Biochemist: The target is a type II toxin-antitoxin system RelE/ParE family toxin from Flavobacteriaceae.

Target sequence: MEYQIQVAKEAEKDLSIAICHYKISGLEREFIEDFLYQISYLKSNPHLFQIRYRNVRKLHFNVFNYSIHYLIKGNIVYILRILSHRQEYLNKPNALKK

Starting binder: ENYILKFAREVAKNPEAARRIINLIDNILDELDEEIEELEEEGEEESEKASKLRFKRMFYRALLLEFQASLEAYEKFN

Structural biologist: Nothing here is measured at the bench; the structures and all changes in binding are computed.

Biochemist: The first step is R54Q/E66D, in binder helix 3. R54 rests against target K9 and E12, while E66 forms a salt bridge with target R29 and lies near the like-charged E33. What does that do to affinity?

Structural biologist: It lowers predicted affinity sharply, leaving no reliable pose. Glutamine removes a positive charge beside target E12, and aspartate may be too short to reach R29. Either could be responsible.

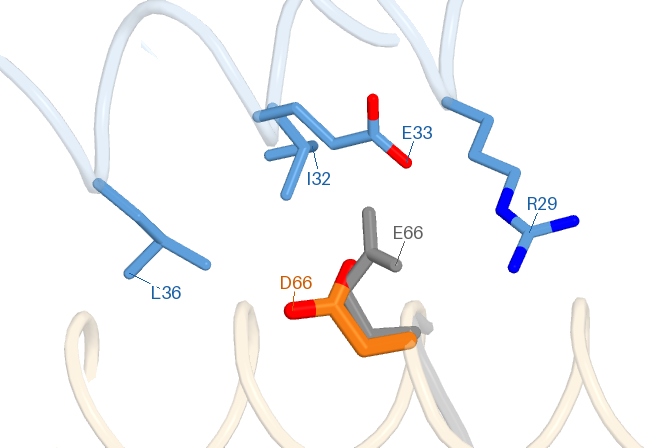
E66D on the baseline pose near target R29, I32, E33 and L36, with the old side chain gray, the new one orange and target residues blue. In every panel, a dashed line is a polar contact in that particular model; the text goes by what most predictions agree on, which may be fewer bonds.

Biochemist: I can only afford variants that improve binding. Does R57Y/R61T qualify? Both binder arginines form salt bridges with target E12.

Structural biologist: It doesn't; predicted binding drops steeply, and the model cannot place the binder confidently. Neither replacement is charged, so E12 probably loses its pairing with both.

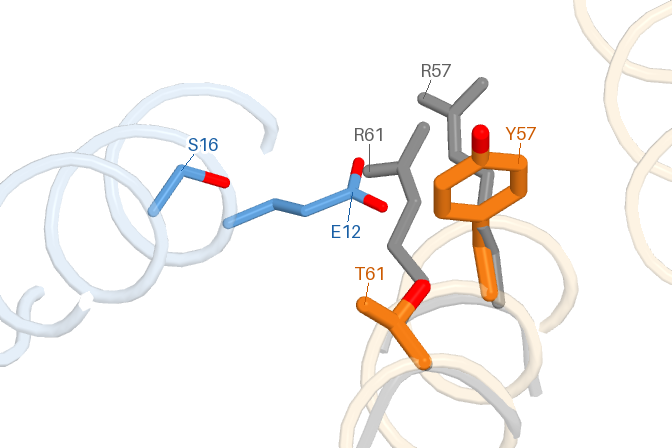
R57Y/R61T on the baseline pose, with target E12 and S16.

Biochemist: Binder L5, in helix 1, leans on target E33. Does L5F make the binder stick better?

Structural biologist: No, it makes predicted binding worse. The ring keeps E33 and also reaches target L36, so more contact is not automatically better. It may be too bulky for this spot.

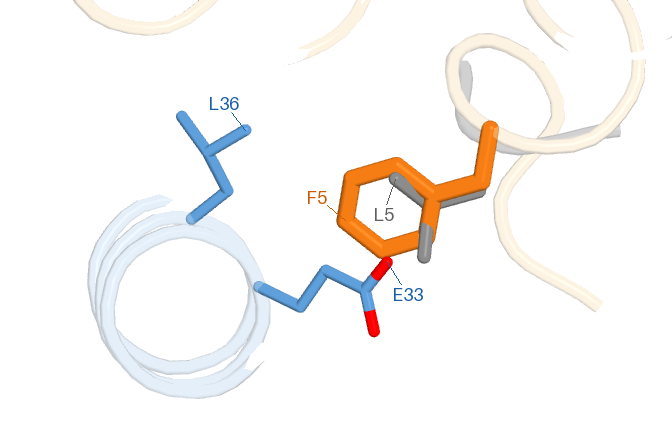
L5F beside target E33 and L36.

Biochemist: Binder F55 sits among target I5, V7, I39 and K43, and L65 lies against target E28, R29 and I32. Is F55K/L65A likely to hurt?

Structural biologist: Yes, it likely hurts badly, and no dependable complex emerges. Lysine brings charge into a largely hydrophobic pocket, while alanine gives up most of leucine's packing surface. Both are plausible causes.

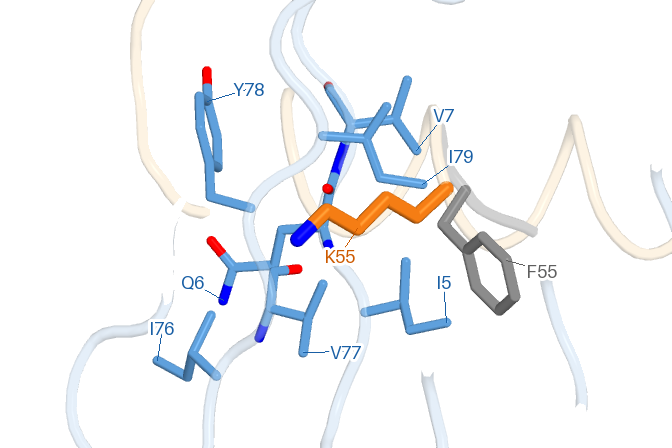
F55K on the baseline pose, with target residues including I5, V7 and I79.

Biochemist: What does L65I alone do to affinity, given that leucine's contacts with target E28, R29 and I32?

Structural biologist: It raises predicted affinity and becomes the baseline. Isoleucine keeps E28 and I32 but exchanges R29 for target I19. Its branched shape seems to fit the hydrophobic surface between I19 and I32 better.

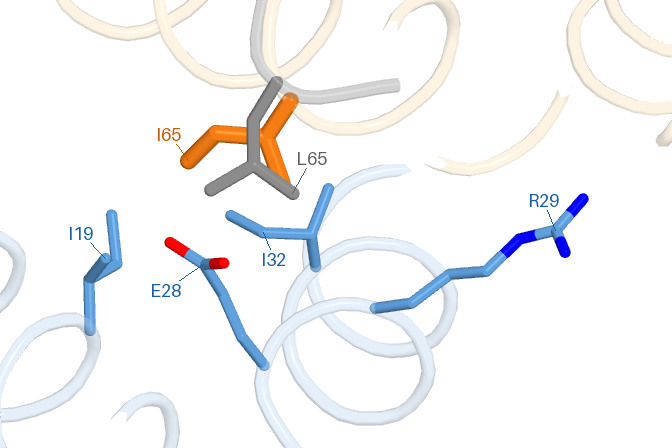
L65I with target I19, E28, R29 and I32.

Biochemist: Is F55H/A73Q worth paying for? It changes the phenylalanine in the pocket around target V7 and I39, plus a binder alanine that only grazes target R29.

Structural biologist: It isn't; computed binding falls a long way, with no trustworthy pose. Histidine keeps a ring, but a smaller, more polar one that probably suits the pocket poorly. I can't separate that from the glutamine's effect.

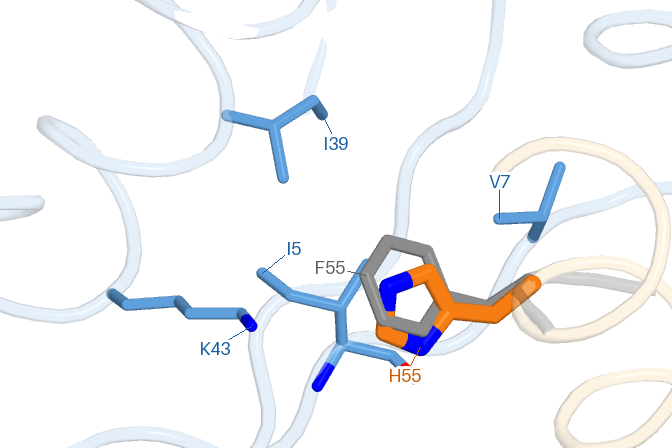
F55H with target I5, V7, I39 and K43.

Biochemist: Binder A62 nestles against target I32, F35 and L36. Does A62F give a tighter grip?

Structural biologist: No, predicted binding is much worse. The ring adds target L15 and I19, but binder L5 loses target E33, F59 loses target L36, and R9 moves away from target R29. The larger side chain probably wedges the surfaces apart.

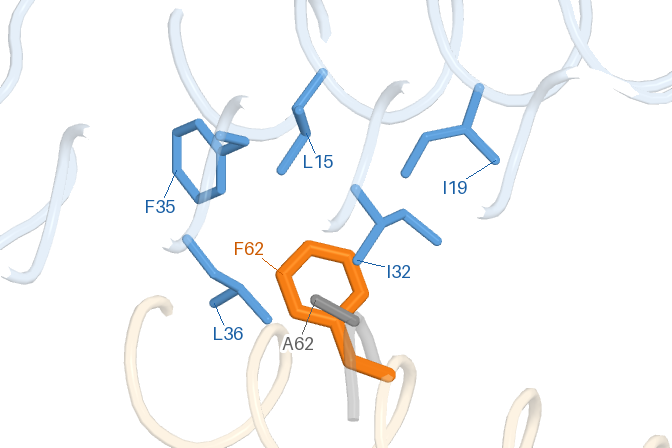
A62F among target L15, I19, I32, F35 and L36.

Biochemist: Would F55M harm the interaction? Again, the binder's ring touches target I5, V7, I39 and K43.

Structural biologist: Yes, it is predicted to hurt. Methionine retains I5, V7 and I39 but misses K43, and binder A62 loses target F35. Binder R54 gains a hydrogen bond to the V7 backbone, apparently not enough to compensate. This pocket seems to need phenylalanine's shape as well as its hydrophobicity.

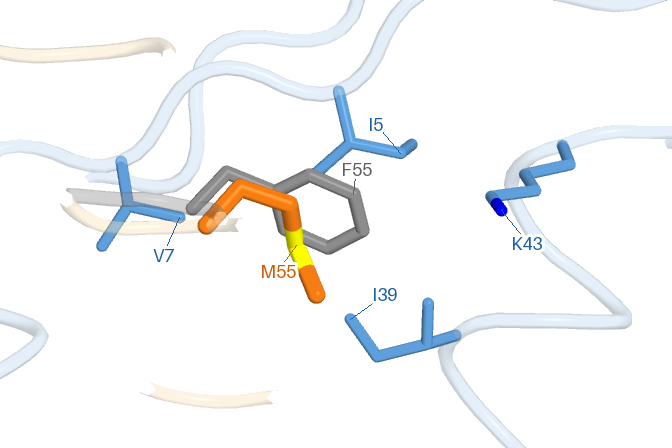
F55M with target I5, V7, I39 and K43.

Biochemist: Next is S51K/A73E. Binder S51 touches Q6 on a target strand and makes a backbone-to-backbone hydrogen bond with V7; A73 just brushes target R29. What happens to affinity?

Structural biologist: Predicted affinity rises, and both mutations join the baseline. K51 keeps serine's contacts and extends to target Y78, while E73 forms a salt bridge with R29. Binder R9 also pairs with target E33, and M58 reaches target I82. Added packing and complementary charge could both help, so neither mutation gets sole credit.

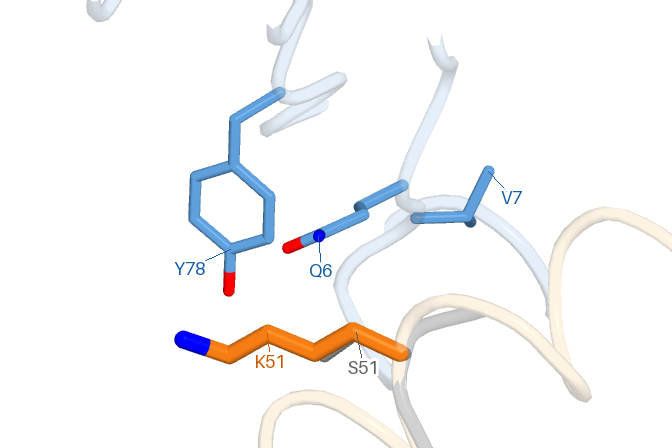
S51K with target Q6, V7 and Y78.

Biochemist: Does F55I/A62G earn a place in my budget? Binder F55 fills the pocket by target V7 and I39, and A62 meets target I32, F35 and L36.

Structural biologist: It doesn't; predicted binding plunges and the placement becomes uncertain. Isoleucine cannot reproduce a flat ring, while glycine removes a packing methyl group and tends to loosen helices. Either might undermine the hydrophobic center of the interface.

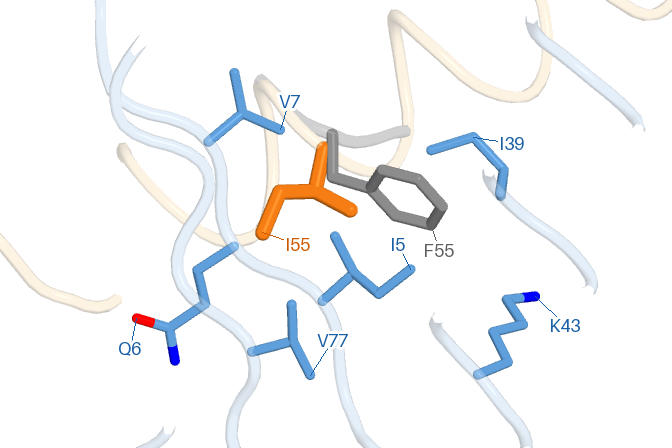
F55I on the baseline pose, with target residues including I5, V7, I39 and K43.

Biochemist: Binder N2, in the N-terminal loop, skims target E33, L36 and Y37, and L5 rests on E33. Does N2A/L5V stick better?

Structural biologist: Yes, it improves predicted binding and becomes the baseline. A2 settles against target L36, and V5 keeps E33. Smaller nonpolar side chains may let this end sit more comfortably. That would fit the L5F result, although valine's own contribution isn't isolated.

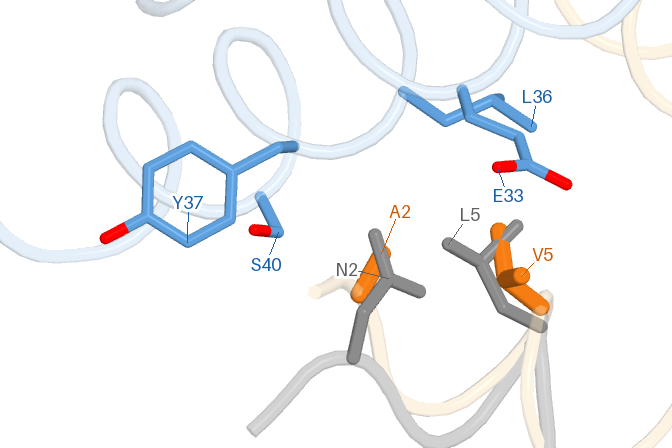
N2A/L5V near target E33, L36, Y37 and S40.

Biochemist: Binder R9 now pairs with target E33, though it is close to the like-charged R29, and R54 lies against target K9 and E12. Is R9N/R54E likely to do damage?

Structural biologist: Yes, severe damage is predicted, with no convincing pose. Asparagine cannot keep the salt bridge to E33, and glutamate puts negative charge near E12. Both could outweigh any relief from repulsion.

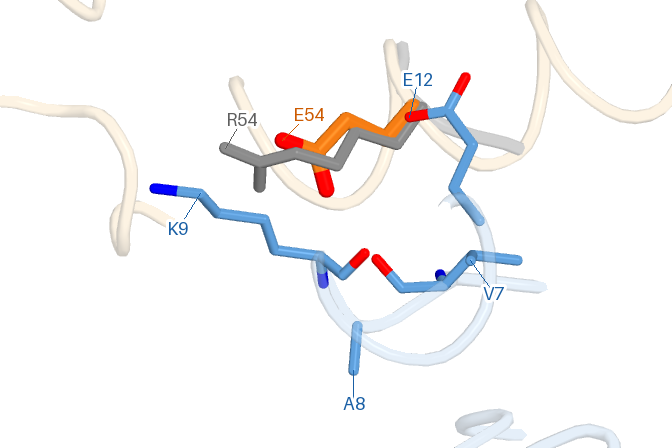
R54E on the baseline pose, with target V7, A8, K9 and E12.

Biochemist: What does E1D/F55Y do to affinity? Binder E1 makes only glancing contact with target Y37, and F55 occupies its pocket between target I5, V7, I39 and K43.

Structural biologist: It lowers predicted affinity greatly. D1 has no lasting contact, and Y55 turns up against target R29, hydrogen-bonding to it far from the pocket. Binder I4 gains target L36, but K52, F59 and L63 lose target Q4, I39 and L36, respectively. Perhaps the pocket cannot accommodate the hydroxyl, though E1D is a confounder.

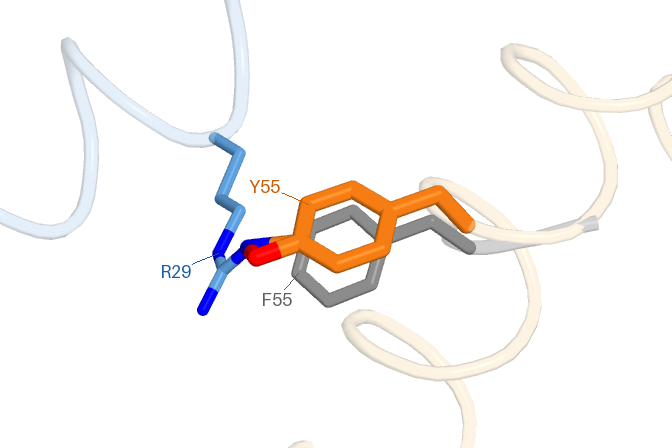
F55Y near target R29, with the old binder laid onto the new pose.

Biochemist: Binder E48 hydrogen-bonds to target Q6, and A69 lies against target R29. Does E48L/A69R qualify as an improvement?

Structural biologist: It doesn't; computed binding is far weaker, and the model finds no firm arrangement. Leucine's side chain cannot make that hydrogen bond, and arginine would put bulk and positive charge against R29. Either may account for it.

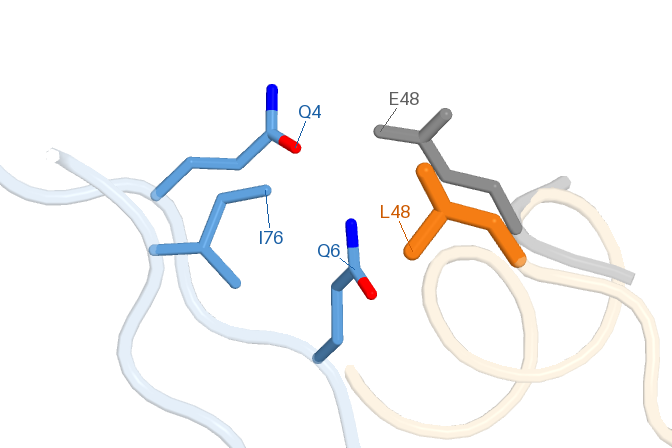
E48L on the baseline pose, with target Q4, Q6 and I76.

Biochemist: Does K52F/R57K help the binder hold on? Its K52 lies across target Q4 and Q6, and R57 forms a salt bridge with target E12.

Structural biologist: No, predicted binding is far worse, without a credible pose. A rigid ring may fit those polar glutamines poorly. Lysine preserves the charge at 57, but may lack arginine's reach and hydrogen-bonding geometry.

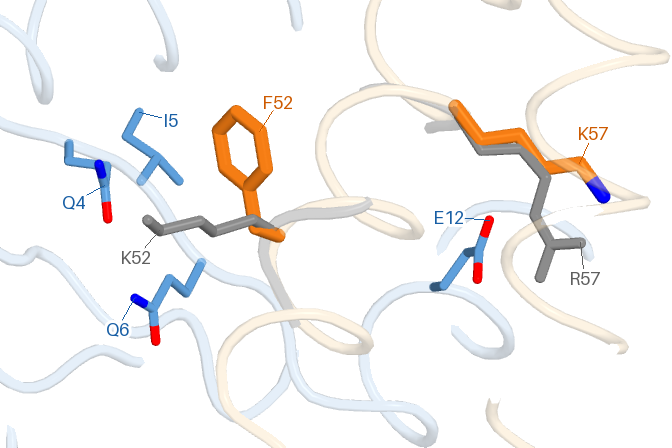
K52F/R57K on the baseline pose, with target Q4, I5, Q6 and E12.

Biochemist: Binder K51 touches target Q6 and Y78, with its backbone bonded to V7, and R54 meets target K9 and E12. Could K51D/R54K hurt?

Structural biologist: Yes, it is expected to hurt a great deal. Neither new residue stays in contact with the target, and binder E45 loses a salt bridge to target K9. Aspartate is short and a poor helix former, so it may unsettle this region, but R54K could contribute too.

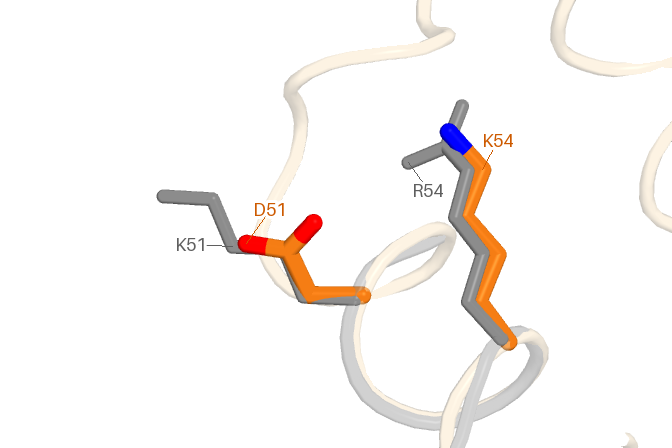
K51D/R54K, with the old binder laid onto the new pose and no target residue close enough to draw.

Biochemist: How does I4V/K52L affect affinity? Binder I4 is barely within reach of target L36, while K52 rests on target Q4 and Q6.

Structural biologist: Predicted affinity falls sharply, and no pose is well supported. As with K52F, a hydrophobic residue replaces lysine beside polar side chains, which makes position 52 a suspect. Neither mutation appears alone, however, and valine might disturb the binder's own packing.

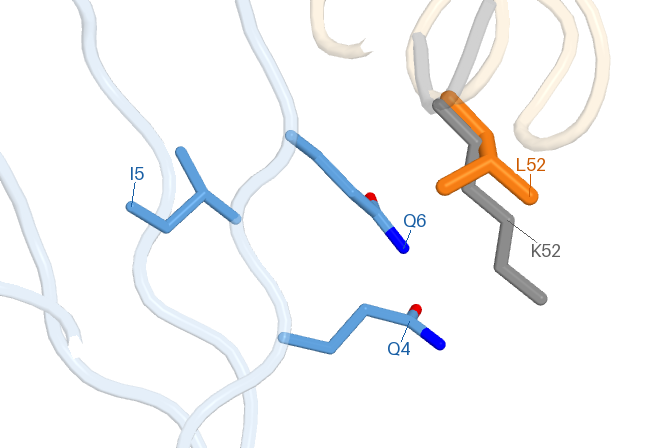
K52L on the baseline pose, with target Q4, I5 and Q6.

Biochemist: Should I spend anything on R54K/R61F? Binder R54 contacts target K9 and E12, and R61 forms a salt bridge with E12.

Structural biologist: No; predicted binding goes far down, and the docking is unresolved. Phenylalanine cannot pair with E12, and lysine may be an imperfect substitute at 54. The arginines around E12 look important, although they only ever change alongside another mutation.

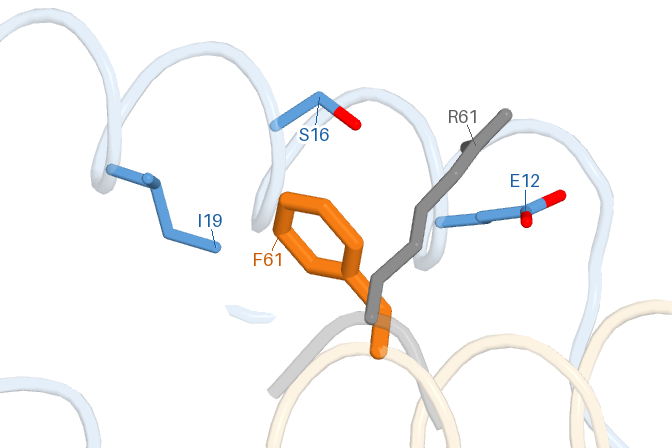
R61F on the baseline pose, with target E12, S16 and I19.

Biochemist: Binder F59 covers target L36 and I39, and A62 sits against target I32, F35 and L36. Does F59L/A62G bind better?

Structural biologist: No, it is predicted to bind much worse. The binder shifts, and neither new residue holds a steady contact. Binder F55 also loses target K43, and M58 loses target I82. Shrinking both side chains probably leaves the hydrophobic patch underfilled.

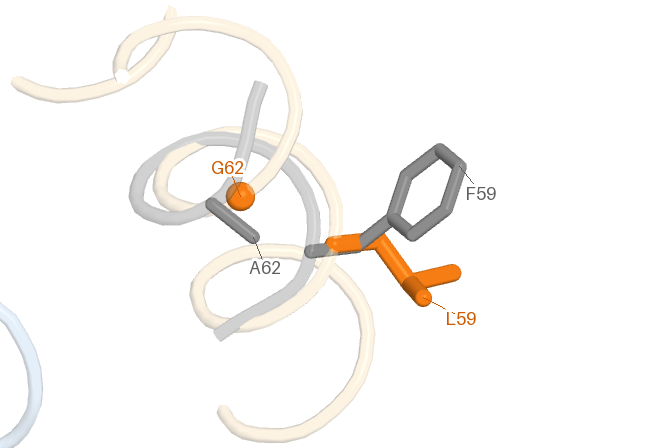
F59L/A62G, with the old binder laid onto the new pose and no target residue close enough to draw.

Biochemist: Which design comes out best overall?

Structural biologist: The one carrying N2A/L5V/S51K/L65I/A73E. It is predicted to bind far better than the start, with a confidently modelled interface.

Final binder: EAYIVKFAREVAKNPEAARRIINLIDNILDELDEEIEELEEEGEEESEKAKKLRFKRMFYRALLIEFQASLEEYEKFN

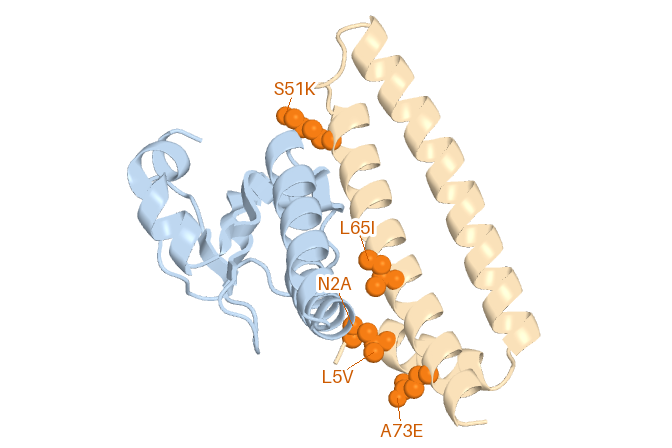
The final complex, with the target pale blue, the binder pale orange and the side chains that differ from the start as orange spheres.

Biochemist: So what does this target want from a binder?

Structural biologist: The predictions favor a closely fitted hydrophobic face on binder helix 3. That means phenylalanine at 55 for the pocket around target V7 and I39, M58 and F59 alongside, a small alanine at 62, and isoleucine at 65 against target I19 and I32.

Around that face, they favor complementary charges: binder arginines at 54, 57 and 61 near target E12, glutamates at 66 and 73 for target R29, and R9 for target E33. Long polar side chains, binder E48, K51 and K52, suit the target strand around Q6, and small nonpolar ones suit binder positions 2 and 5. Most of these preferences come from paired mutations, so they are less certain individually.

The clearest things to avoid are replacing binder F55, even with methionine, and putting a bulky ring at 5 or 62. The predictions also argue against glycine at 62, hydrophobic residues at 52 and stripping positive charge from around target E12.